The target is a calmodulin-like protein from Branchiostoma.

Target sequence: MAGQLTDAQIAKMREQFVTFSQDGSGKVTADQMIQVYGALGIALSEEQKQEIRKAVLAVDPSGGPISADDYLARMQMTDSAMAAFKMFDKDNSGYIDKNEIIQGMAQLGMQVTEEEAEEMLQEADTDGDGRINYEEFAKTFQ

Starting binder sequence: SEVEELVEKIVEEIKKYVEKKMKELSDEELEALMIFLFMAKMWGKSKRLSPEARKALVERVKKEFEEFVKNR

Backbone model:
């Protein structure tokens, strides 16, 4: 979602935080954030609106309001999580398997046994296919 | 539980570090920190590992994070 915004759209978003904050604080609620995207000309699906609400709650469990910097930092964490997923998913299958966990950890200088990698998969793998897709991986950051 | 509390503490410490240092961290550094978060949560939640094994793995993640911070 936010990883698809251009630098120009991000600059405009920062301006709109001031506009929609109403008191000049530069902090917005999740509902106001949806209005900010509308001001950027971006139509949001219900799924995208829910993603925004989750991002706001991740910053402030009371539901806001939050600053543009806090929102953008959370969105960059989401983008970095996708990049981390892609580091593991070397064959671009859309899934991470046991061998990819071992290989990815080795790149970080951490040797992980097959049993240890299996334990990571067992906990994250909600559909029981022996692999982790991005949705399952991303739940760790919510 | 002791393991659950340890996981929560480590995850919070990593999240706060990322939020504080976001503009100073490279893409590769951010990726590593996301991987530390994933490791801590998945190993900490394991139903099949003993509490001692879970704690040891989560402590390993904590040490890797501390080394990451120290070596920046």
């Amino acid at each position: 979602m936010a990883g698809q915004l251009t630098d120009a759209q991000i600059a405009k978003m920062r301006e709109q935080f001031v506009t929609f904050s109403q008191d000049g604080s530069g902090k917005v609620t999740a509902d106001q954030m949806i209005q900010v995207y509308g001001a950027l000309g971006i139509a949001l699906s219900e799924e995208q609106k829910q993603e925004i609400r989750k991002a706001v709650l991740a910053v402030d469990p009371s539901g806001g309001p939050i600053s543009a910097d806090d929102y953008l930092a959370r969105m960059q964490m989401t983008d970095s999580a996708m990049a981390a997923f892609k580091m593991f998913d070397k064959d671009n299958s859309g899934y991470i398997d046991k061998n990819e966990i071992i290989q990815g950890m080795a790149q970080l200088g951490m040797q992980v046994t097959e049993e240890e990698a299996e334990e990571m998969l067992q906990e994250a793998d909600t559909d029981g296919d022996g692999r982790i897709n991005y949705e399952e991986f991303a739940k760790t950051f919510q | 539980s002791e393991v659950e509390e340890l996981v929560e503490k480590i995850v919070e410490e990593i999240k706060k570090y990322v939020e504080k240092k976001m503009k100073e961290l490279s893409d590769e550094e951010l990726e590593a920190l996301m991987i530390f978060l994933f490791m801590a949560k998945m190993w900490g939640k394991s139903k099949r590992l003993s509490p001692e094994a879970r704690k040891a793995l989560v402590e390993r993640v904590k040490k890797e994070f501390e080394e990451f911070v120290k070596n920046r």

Every structure and every effect on binding reported here comes from computation, not experiment.

## Variant 1: M22Y/L49N/R60L

Binder M22 touches target A73 and Q76, L49 touches target E119, and R60 contacts target M110 and Q111 while forming a salt bridge with E116. Predicted affinity after these changes is reduced. No reliable pose emerges, so the cause is unclear, although leucine cannot replace that salt bridge.

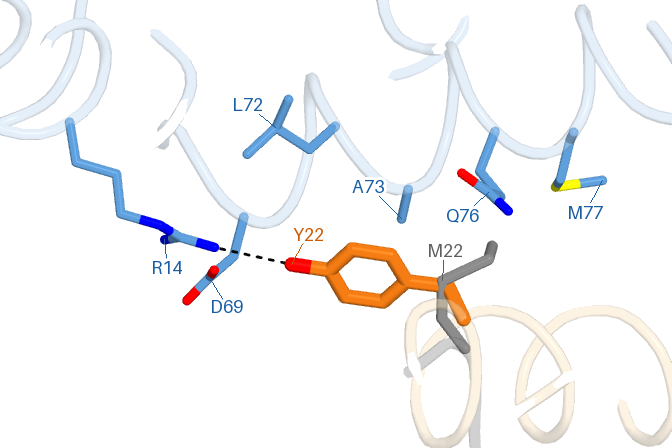
M22Y near target A73, Q76 and M77, with the old side chain gray, the new one orange and target residues blue. Throughout, dashed lines are the polar contacts of just the one model drawn; the discussion ignores those that don't recur across predictions.

## Variant 2: I35V/F38L/R48H

On binder helix 2, I35 lies against target A84, M87, F88, M105 and L108, and F38 against M120, A124, F137 and T140. Loop residue R48 pairs with target E119. Judged against the running best, the variant has diminished predicted binding. Its placement is uncertain, but smaller side chains may underfill this largely hydrophobic surface.

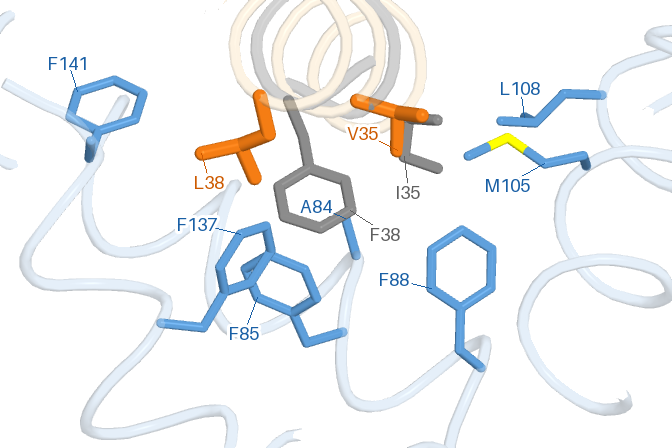
I35V and F38L near target F88, M105, L108 and F137.

## Variant 3: E31I/L49R/R60K

Binder E31 rests on target A83 and A84, while L49 and R60 engage target E119 and E116, respectively. In a word, the prediction is neutral. I31 keeps both alanine contacts, and K60 keeps the E116 salt bridge. R49 pairs with target E119 as binder R48 stops doing so, possibly an even exchange.

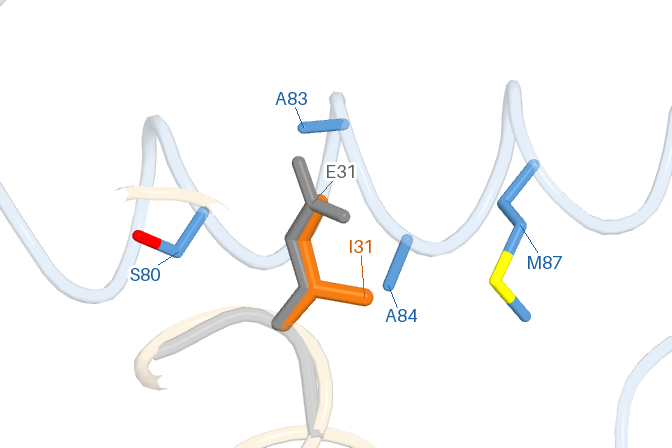
E31I near target A83 and A84.

## Variant 4: E31D/R48K/L49E

Binder E31 touches target A83 and A84, and R48 and L49 both meet target E119. The modelled variant holds the target more loosely than the running best does. K48 reaches target Q122 but not E119, and binder S46 loses its hydrogen bond to E119. E49 puts negative charge beside that glutamate, a likely source of repulsion.

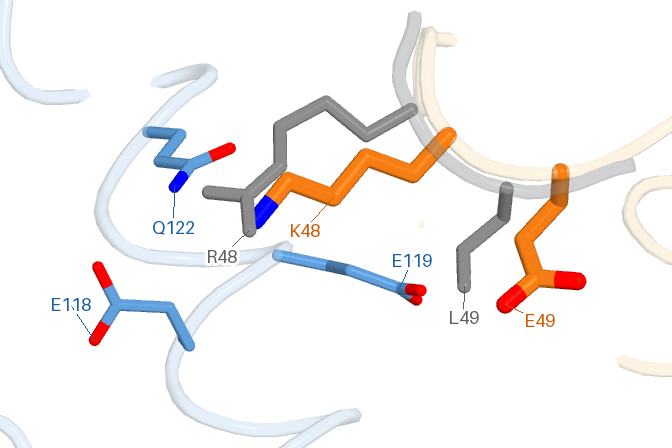
R48K and L49E near target E119 and Q122.

## Variant 5: L30H/A32F/E64I

Binder L30 grazes target S80, A32 has no stable contact, and E64 touches target M110. Per the model, binding moves neither up nor down. H30 hydrogen-bonds to target Q76, F32 reaches L108 and I64 stays on M110. Binder M34 loses target M77, which may offset the gains.

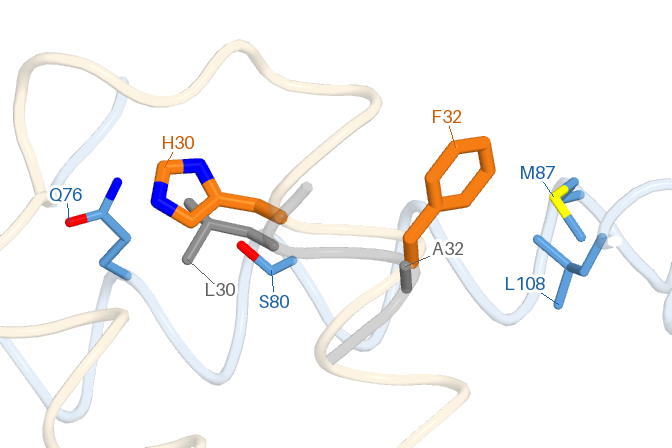
L30H and A32F near target Q76, S80 and L108.

## Variant 6: L30E/M42Y/L57Y

Binder L30 lies near target S80, M42 fits against M120, E123 and A124, and L57 touches E116. The changes appear detrimental to predicted binding. E30 hydrogen-bonds to target Q76 and Y57 retains E116, but Y42 loses A124, and binder W43 loses its hydrogen bond to the E116 backbone. A rigid ring may fit at 42 less well than flexible methionine.

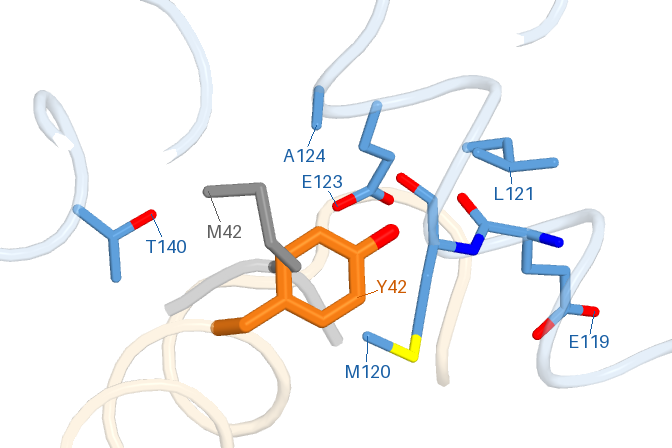
M42Y near target M120, E123 and A124.

## Variant 7: K15L/K41L/M42W

Binder K15 brushes target M77, F141 and Q142, K41 hydrogen-bonds to the target T140 backbone, and M42 sits against M120, E123 and A124. Predicted affinity is greatly reduced, and the binder has no dependable pose. Another ring at 42 and the removal of K41 are both plausible contributors.

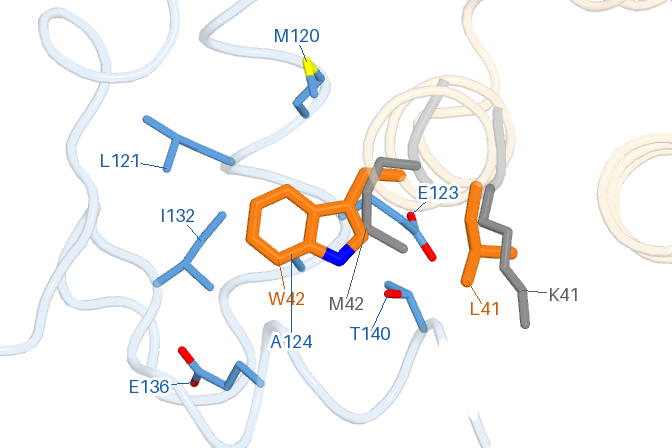
M42W and K41L, laid onto the earlier design's pose, near target M120, E123, A124 and T140.

## Variant 8: E19F/L37V/K45E

Binder E19 has no lasting contact, L37 touches target F141, and K45 skims target E123. Against the running best, predicted binding is essentially unchanged. F19 reaches target A73, V37 retains F141, and E45 brings like charge near E123. Binder K41 loses its hydrogen bond to target T140, so that bond seems dispensable.

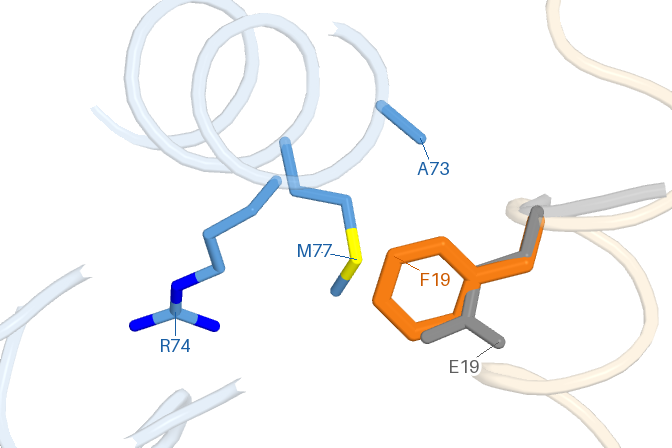
E19F near target A73, R74 and M77.

## Variant 9: A32V/K41G/K45Y

Binder A32 lacks a steady partner, K41 lies against target T140, and K45 just reaches target E123. The prediction, in short, is much worse. No trustworthy pose is available to explain it, but glycine at 41 removes the side chain that meets T140 and may destabilize helix 2.

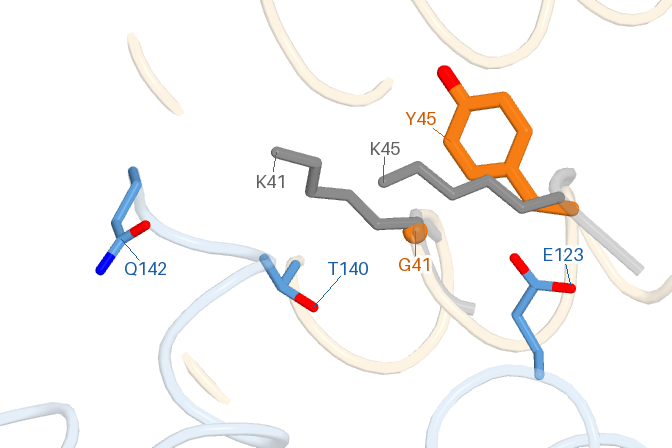
K41G and K45Y near target E123, T140 and Q142.

## Variant 10: E31W/L37I/F38H

Binder E31 touches target A83 and A84, L37 touches F141, and F38 occupies the patch around M120 and F137. The binder is predicted to hold on more loosely than the running best. I37 retains target F141. W31 reaches target F88, M105 and L108, while binder I35 loses A84 and M87, suggesting crowding. The more polar H38 loses target A124 and F137 and probably suits this patch poorly.

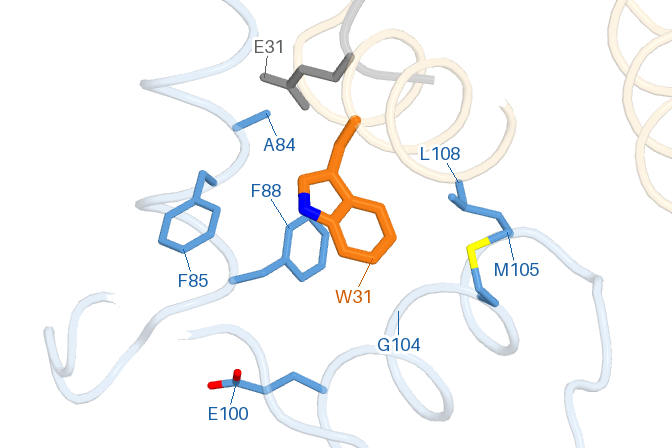
E31W near target A84, F88, M105 and L108.

## Variant 11: K47W/R48D/L49F

In the binder loop, K47 grazes target E123, R48 forms a salt bridge with E119, and L49 touches E119. Modelled binding moves downward. W47 hydrogen-bonds through its backbone to target E123, and F49 adds contact with E116. D48, however, replaces attraction to E119 with like charge, the likeliest liability.

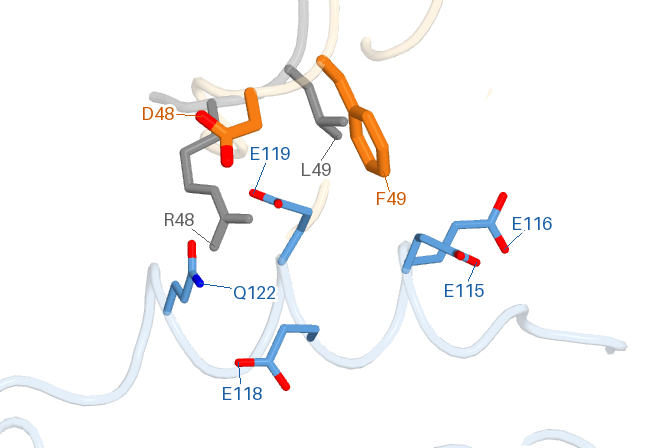
R48D and L49F near target E116, E119 and Q122.

## Variant 12: D27K/M39A/A53R

Binder D27 and A53 have no stable contacts, while M39 touches target M105, M110 and M120. The changes appear strongly beneficial to predicted binding, and this variant becomes the running best.

R53, on helix 3, forms a salt bridge with target E116, and K27 brushes A83. A39 keeps only target M120, while binder W43 gains M110 and R48 hydrogen-bonds to Q122. Added positive charge probably suits the acidic target, and alanine may let neighboring side chains settle, but these effects are not separated.

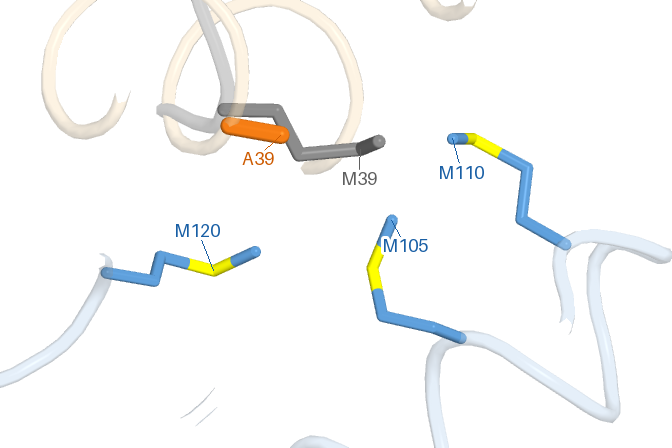
M39A near target M105, M110 and M120.

## Variant 13: L30R/E31G/K45G

Binder L30 now touches target Q76, E31 rests on A83 and A84, and K45 skims E123. Predicted affinity is improved, and these changes are carried forward in the new running best.

R30 forms a salt bridge with target D79 and a hydrogen bond with S80, while both glycines make only slight contact. Binder K27 and A32 settle against target A83 and L108. The new charge pair may help, as may a closer approach around G31.

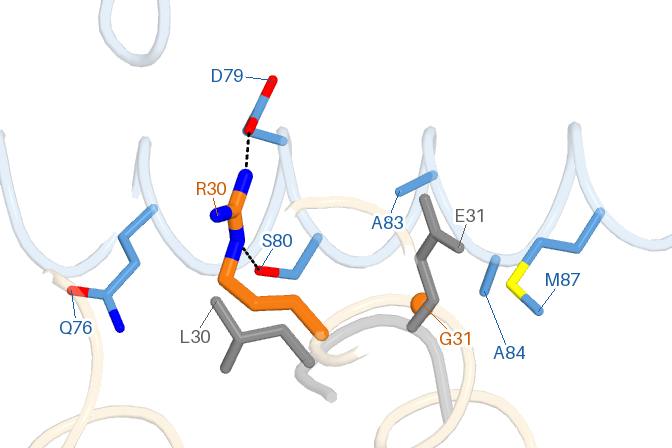
E31G and L30R near target D79, S80, A83 and A84.

## Variant 14: M34Y/F38L/L49T

Binder M34 touches target M77, S80 and F141, F38 spans M120, A124, F137 and T140, and L49 touches E119. Judged against the running best, predicted binding is greatly diminished. Y34 leaves target M77 and S80 for A81, A84 and F137, L38 loses M120 and A124, and T49 hardly reaches E119. Disrupted packing at the center of helix 2 is the likely cause.

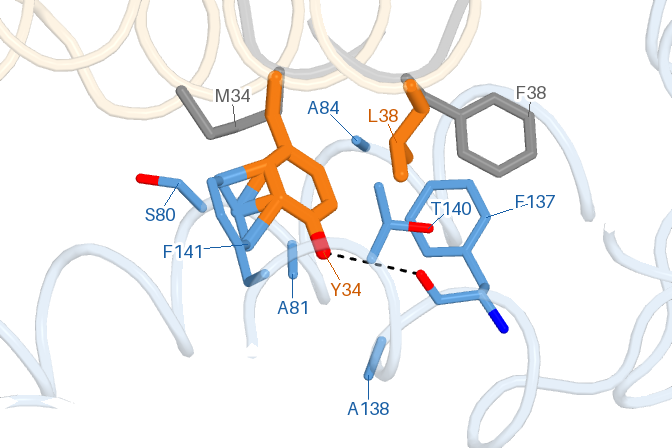
M34Y and F38L near target A84, F137, T140 and F141.

## Variant 15: V18A/L37T/A39M

Binder V18 lightly touches target Q76 and S80, L37 rests on F141, and A39 now only grazes M105 and M120. In a word, the prediction is worse. A18 makes no steady contact, and T37 retains target F141. M39 regains its original methionine partners, but binder A32 and F36 lose target L108. Bulk at 39 may hold this part of the helix away, although the change is not tested alone.

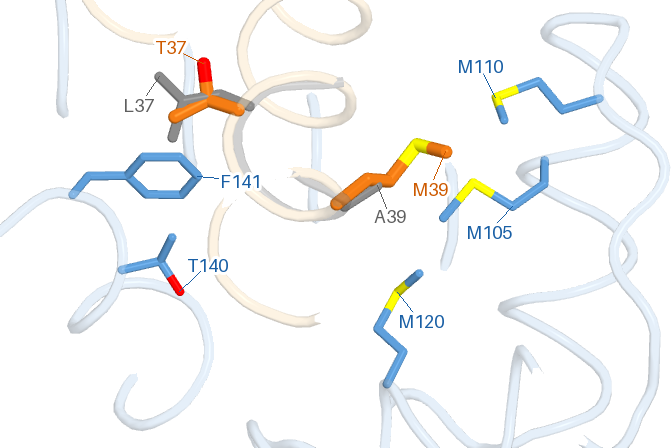
A39M and L37T near target M105, M110, M120 and F141.

## Variant 16: I35W/L37F/S46A

Binder I35 occupies the patch around target F88 and L108, L37 touches F141, and S46 hydrogen-bonds to E119. The modelled variant holds on about as tightly as the running best. W35 reaches target I96 and F137 and hydrogen-bonds to the A84 backbone, but gives up M87 and M105. F37 adds target T140, while A46 cannot make the serine's hydrogen bond. Gains and losses may cancel.

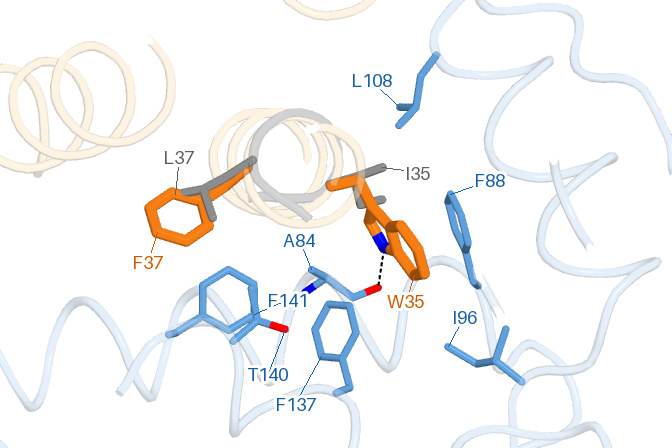
I35W and L37F near target F88, I96, F137 and F141.

## Variant 17: L37K/L49F/E64D

Binder L37, L49 and E64 touch target F141, E119 and M110, respectively. Per the model, binding stays about level. Each replacement keeps its partner, and F49 adds target E115, suggesting that these positions tolerate varied side chains.

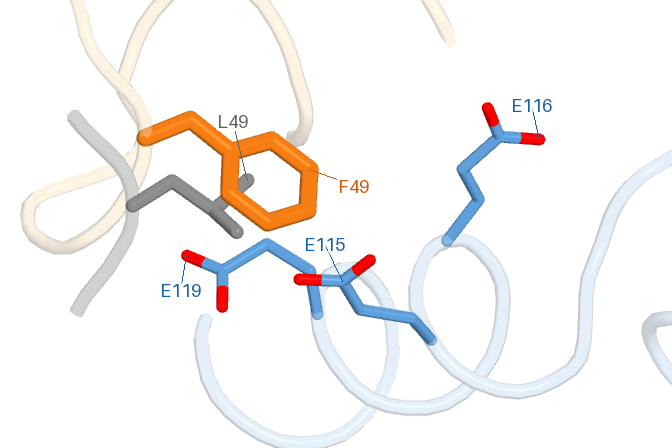
L49F near target E115, E116 and E119.

## Overall best design

Variant 13 is the overall best, carrying D27K/L30R/E31G/M39A/K45G/A53R. Its modelled interface is confident, and its predicted binding is far better than that of the starting binder.

Final sequence: SEVEELVEKIVEEIKKYVEKKMKELSKEERGALMIFLFAAKMWGGSKRLSPERRKALVERVKKEFEEFVKNR

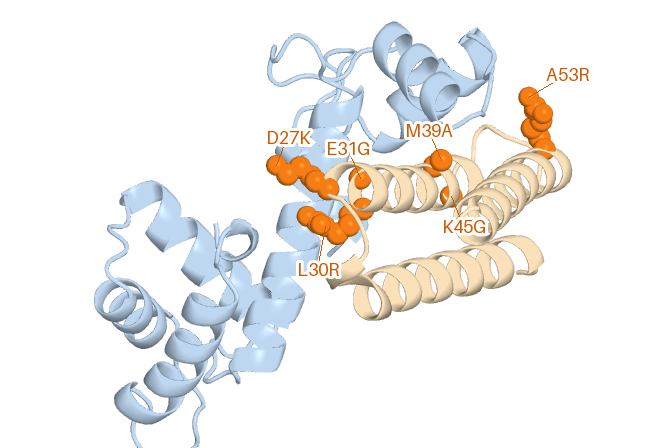
The final complex, with the target pale blue, the binder pale orange and side chains that differ from the start as orange spheres.

## What the target favors

The predictions favor a hydrophobic face on binder helix 2. M34 meets target M77 and F141, I35 meets F88, M105 and L108, F38 meets M120 and F137, M42 meets M120 and A124, and W43 meets M110 and V112. Position 35 also accommodates tryptophan, and 37 accepts several kinds of side chain. Small residues at 31 and 39 accompany the predicted gains.

Around this core, the predictions favor positive binder residues facing target acids: R30 with D79, R48 with E119 and E123, and R53 and R60 with E116. Lysine appears acceptable at 60.

They disfavor acidic residues at binder positions 48 and 49, smaller or more polar replacements for F38, aromatic rings at 34 or 42, and removal of K41. Because every variant combines several changes, these preferences for individual positions remain inferences.